Scientist: The target is shikimate kinase from a Saprospiraceae bacterium: MAKLGLNRHIFIVGPAASGKTVLGQHLCEKFGFNWIDLDSRLENLVGMNIPEYWQSEGEQAFRIQEREVLLDCMHQTPSLITVGGGCPCFFINMSLMIQYACIHLHSEAPLLFKRLQLQGNRPLYQSMNFLDFETLYNSRQKFYNRAQYRLNNVSDLDYLFQQGKEIITQILNR

The starting design is a 63-residue minibinder: MSKVDRVAALMHELARRLGPDGEQILMYMHDPEDADGASPEARAIWRRILRIFANITQDDDDD

Where do they meet?

Colleague: The binder's three helices face a hydrophobic patch around the target's F90, F91, I92 and L96, beside a helix carrying R67, E68, D72 and H75. All structures and binding changes here are computed, not measured.

Scientist: What about swapping the binder's H to M at position 30 and F to Y at position 53?

Colleague: Predicted affinity falls, and no reliable pose emerges. H30 lies against the target's F90 and F143 and hydrogen-bonds to F91's backbone, which methionine's side chain cannot do. Tyrosine adds a hydroxyl where F53 meets the target's M74 and L96. Either could be responsible.

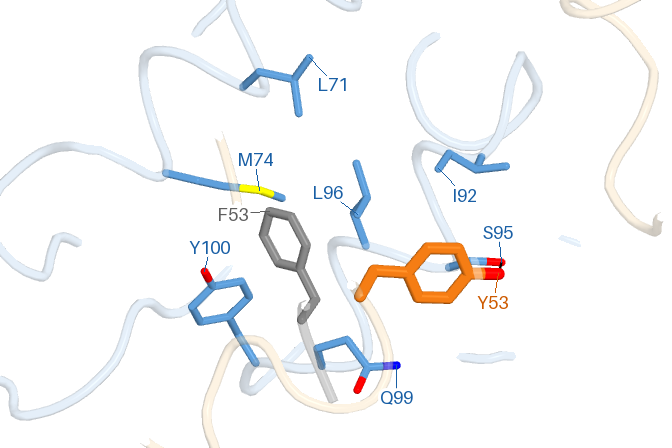
F to Y at position 53 near the target's M74, L96 and Y100, with the old side chain gray, the new orange and target residues blue. Each close-up shows one of several predicted models, with close polar atoms joined by dashes; the text follows the consensus of the predictions, so the two can differ.

Scientist: And E to F at position 23, with H to E at position 30?

Colleague: A large predicted loss, with the placement uncertain. Phenylalanine cannot keep E23's salt bridge to the target's R67, and glutamate replaces H30's ring with a charge, probably unwelcome among aromatics.

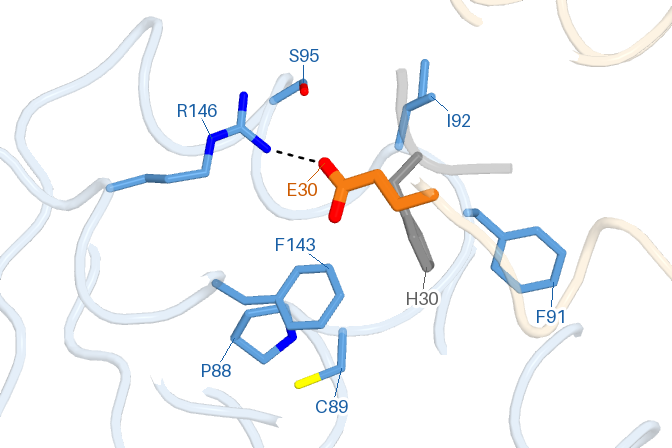
H to E at position 30, near the target's F91 and F143.

Scientist: A to S at position 8 and Q to R at position 24?

Colleague: Predicted affinity holds steady. Serine, like alanine, only grazes the target's L71, and now E68 too. Position 24 brushes the target's Q60 either way.

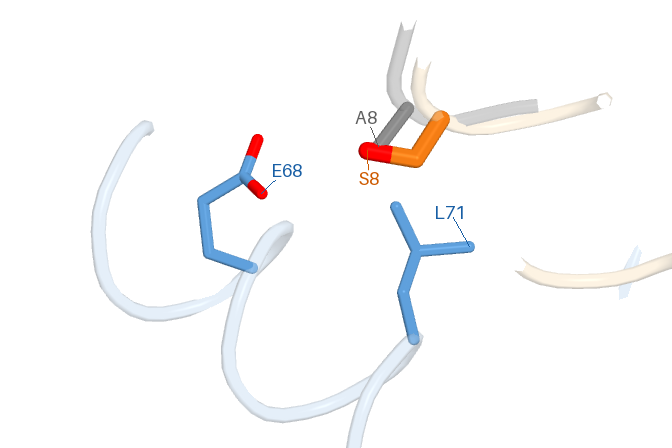
A to S at position 8, beside the target's E68 and L71.

Scientist: How about V to E at position 4 and L to Q at position 26?

Colleague: Predicted affinity falls sharply, leaving no dependable pose. V4 rests on the target's M74 and H75, and L26 on F91. Making both polar plausibly weakens that hydrophobic packing.

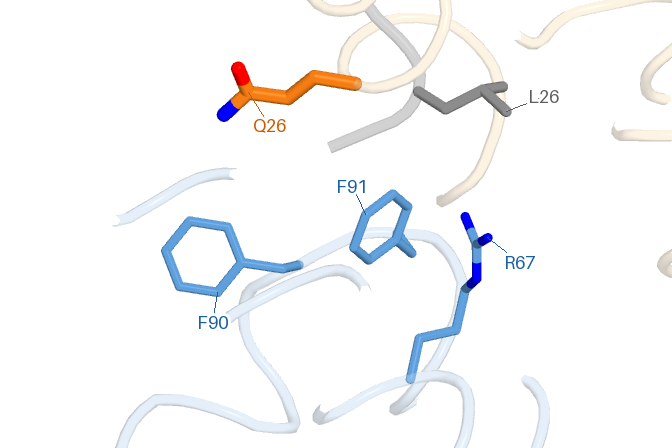
L to Q at position 26, overlaid on the earlier pose near the target's R67, F90 and F91.

Scientist: L to K at position 50 and A to S at position 54?

Colleague: Essentially no predicted change. L50's contact with the target's S95 goes, as does A54's light touch on Q99, so both seem dispensable.

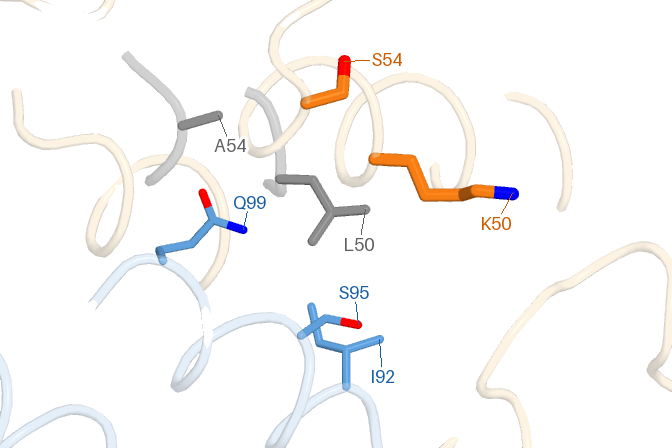
L to K at position 50 and A to S at position 54, near the target's S95 and Q99.

Scientist: What happens with A to R at position 8 and D to E at position 59?

Colleague: A predicted gain, and this becomes the running best. Where alanine hardly reaches the target, arginine lies along L71 and forms salt bridges with E68 and D72. The binder's S2 also gains a hydrogen bond to the target's H75. Position 59 makes no lasting contact either way, so R8 is the likelier cause, though it isn't tested alone.

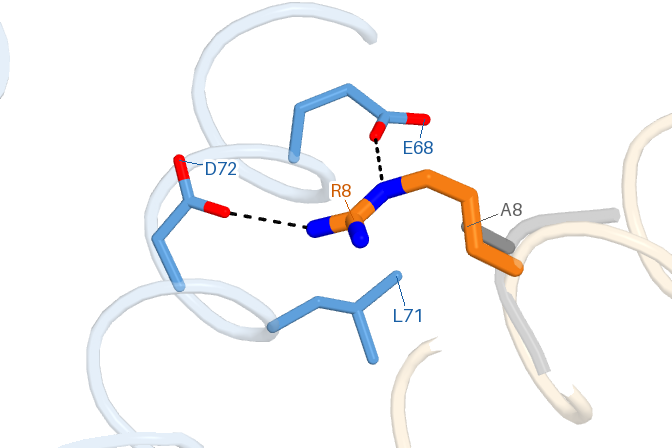
A to R at position 8, with the target's E68, L71 and D72.

Scientist: On that design, Y to S at position 28 and A to S at position 54?

Colleague: Predicted affinity barely moves. Serine gives up Y28's packing against the target's F90, apparently at little cost, and position 54 still skims Q99.

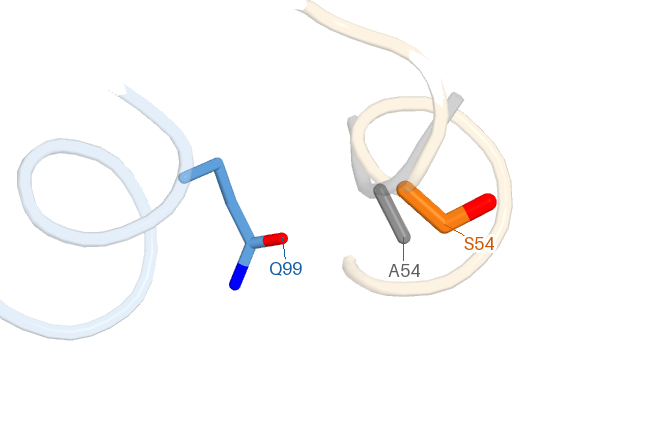
A to S at position 54, beside the target's Q99.

Scientist: Q to E at position 24 and A to P at position 54?

Colleague: Predicted affinity rises sharply, so both swaps join the running best. The contacts don't explain it: these positions still only brush the target's Q60 and Q99. Elsewhere, the binder's M11 gains the target's F91, while L50 loses S95 and F53 loses Y100.

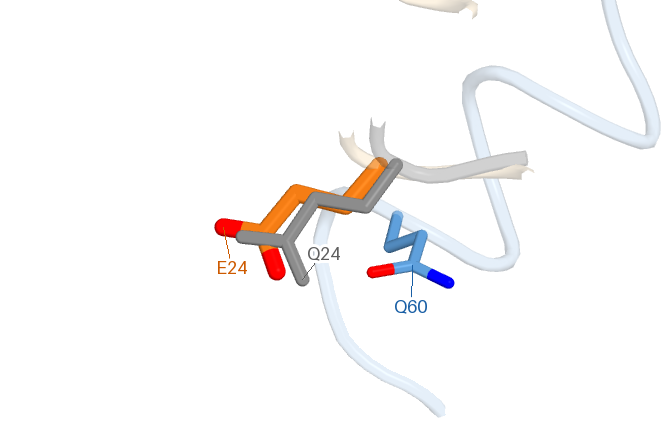
Q to E at position 24, beside the target's Q60.

Scientist: H to S at position 12 and I to V at position 56?

Colleague: That brings a large predicted loss. Serine drops H12's hydrogen bond to the target's E68, and valine loses I56's light contact with L96 and Q99, perhaps because both are shorter. The binder's D5 also loses its hydrogen bond to the target's H75, and a new salt bridge from D31 to the target's R146 doesn't compensate.

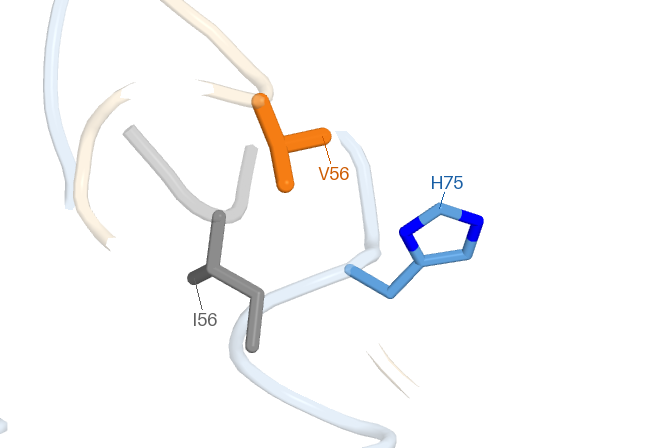
I to V at position 56, with the old binder overlaid on the new pose and the target's H75 drawn.

Scientist: M to Q at position 11 and F to A at position 53?

Colleague: Predicted affinity rises, giving a new running best. Yet both positions touch the target less: M11's packing on F91 and I92, and F53's on I92, S95 and L96, give way to glancing contacts. The binder's I56 now sits against the target's L96, Q99 and Y100, so removing the ring may let that loop settle closer.

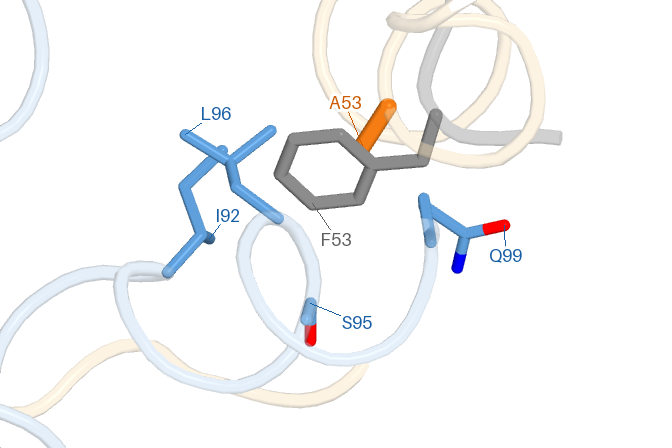
F to A at position 53, facing the target's I92, S95, L96 and Q99.

Scientist: D to N at position 5 and V to I at position 7?

Colleague: The prediction stays level. Asparagine keeps the hydrogen bond to the target's H75, which apparently needs no charge. Isoleucine leans more firmly on the target's I92, without evident benefit.

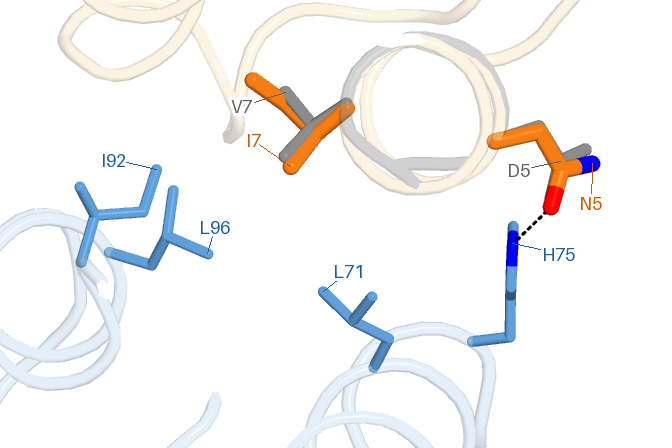
D to N at position 5 and V to I at position 7, near the target's H75 and I92.

Scientist: R to Q at position 8 and L to F at position 26?

Colleague: Neither a predicted gain nor a loss. Glutamine gives up the salt bridges but hydrogen-bonds to the target's E68 and still covers L71. Phenylalanine keeps the target's F91 and adds R67. That and extra packing from the binder's V4, Q11 and H12 could mask a cost.

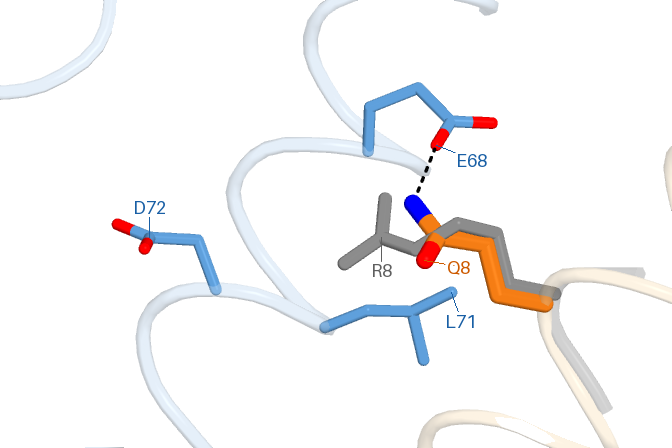
R to Q at position 8, with the target's E68, L71 and D72.

Scientist: V to E at position 7 and I to V at position 56?

Colleague: Here the predicted loss is large. Glutamate puts a charge against the target's hydrophobic L96. Valine loses I56's hold on L96, Q99 and Y100, and the neighboring T57 lets go too. Both rounds with V56 fare badly, which suggests isoleucine's reach matters, though each includes another swap.

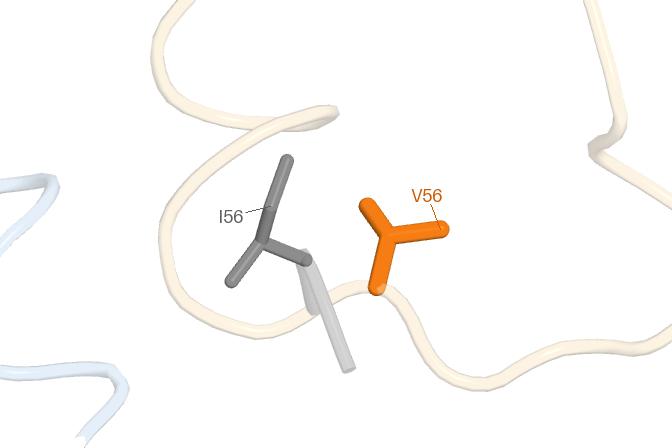
I to V at position 56, with the old binder overlaid on the new pose.

Scientist: L to Y at position 26 and P to R at position 54?

Colleague: Predicted affinity is about the same. Tyrosine, like phenylalanine, keeps the target's F91 and reaches R67, so an aromatic ring seems to fit. Arginine grazes the target's Q99 as proline does.

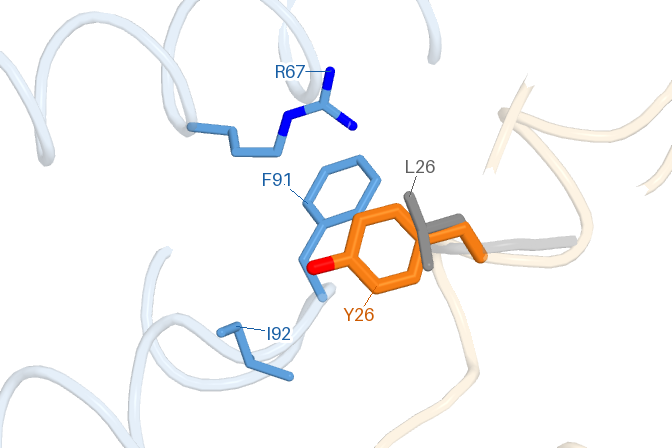
L to Y at position 26, near the target's R67, F91 and I92.

Scientist: R to E at position 8 and Y to F at position 28?

Colleague: Predicted affinity falls steeply, and the pose becomes uncertain. Glutamate probably repels the target's E68 and D72, arginine's former partners. Position 28, by the target's F90, tolerates even serine in an earlier round, so the charge reversal is the stronger suspect.

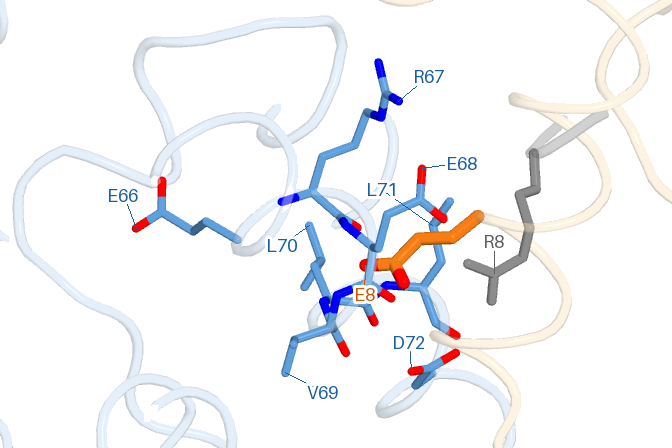
R to E at position 8, overlaid on the earlier pose near the target's E68, L71 and D72.

Scientist: E to I at position 23 and E to L at position 24?

Colleague: The pair gives a large predicted loss. Isoleucine keeps E23's packing on the target's I64 but forfeits the salt bridge to R67, the likely cost. Position 24 still just brushes the target's Q60.

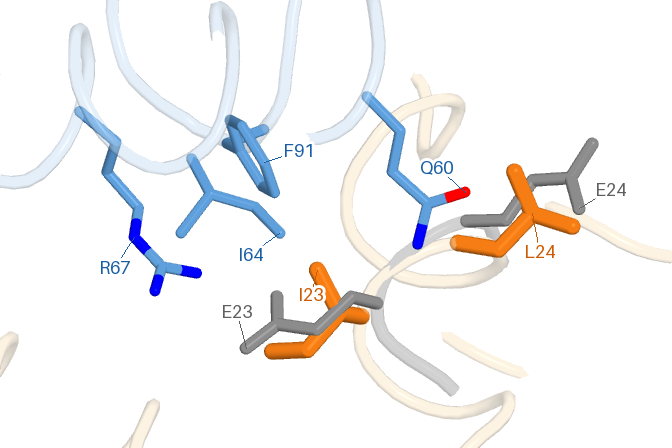
E to I at position 23 and E to L at position 24, near the target's Q60, I64 and R67.

Scientist: H to S at position 12 and M to L at position 29?

Colleague: Predicted affinity falls. Position 29 skims the target's F91 and I92 either way, while serine again loses the hydrogen bond to E68. That repetition points toward H12, without isolating it.

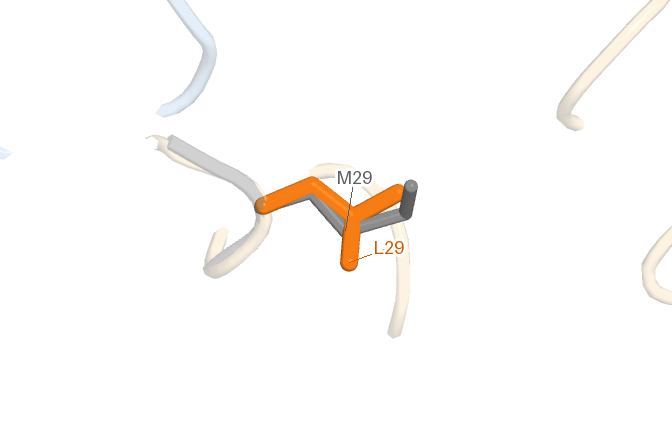
M to L at position 29 on the binder.

Scientist: S to N at position 2 and E to M at position 24?

Colleague: No appreciable predicted change. Asparagine sits more closely against the target's H75, and methionine brushes Q60 as glutamate does. Position 24 appears not to need its charge, which strengthens the case for E23.

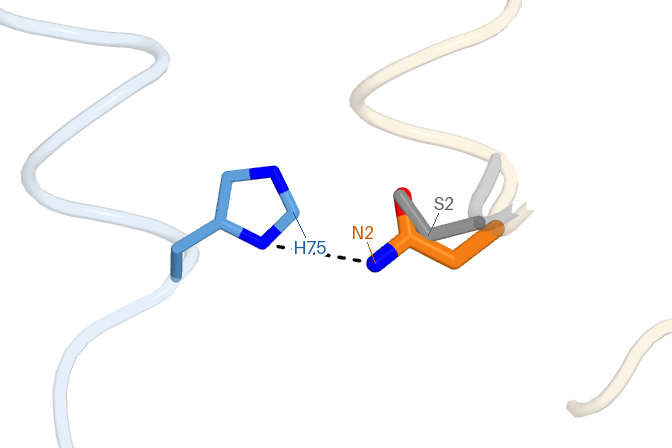
S to N at position 2, beside the target's H75.

Scientist: Which design comes out best overall?

Colleague: The one carrying R8, Q11, E24, A53, P54 and E59, with a large predicted gain over the start and a confidently modelled interface: MSKVDRVRALQHELARRLGPDGEEILMYMHDPEDADGASPEARAIWRRILRIAPNITQEDDDD

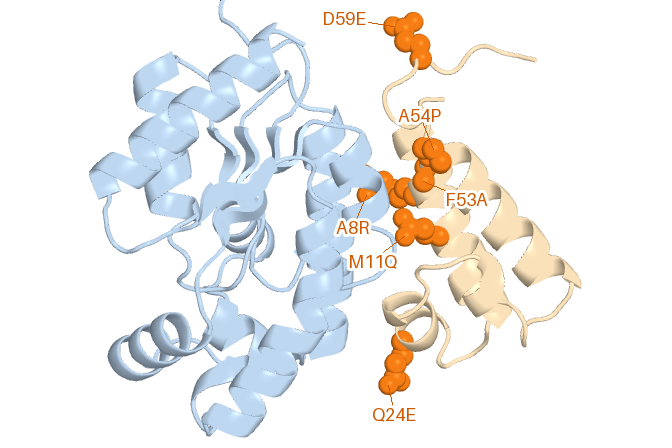
The final complex, target pale blue and binder pale orange, with side chains that differ from the start as orange spheres.

Scientist: So what does this target want from a binder?

Colleague: Since the swaps come in pairs, this is inference. Along the target's charged helix, the predictions favor glutamate at binder position 23 for R67, histidine at 12 for E68, and a long hydrogen-bond donor at 8, either arginine or, alongside F26, glutamine. Near H75 they favor keeping V4, with aspartate or asparagine at 5.

Around the target's F90 and F91, they favor leucine or an aromatic at 26 and histidine at 30. M27 and W46 also pack on this patch but are untested. Toward L96, Q99 and Y100, they favor isoleucine at 56, with A53 and Q11 as a pair.

They disfavor acidic residues at 4, 7, 8 or 30, a hydrophobic residue at 23, glutamine at 26, and shorter side chains at 12 or 56.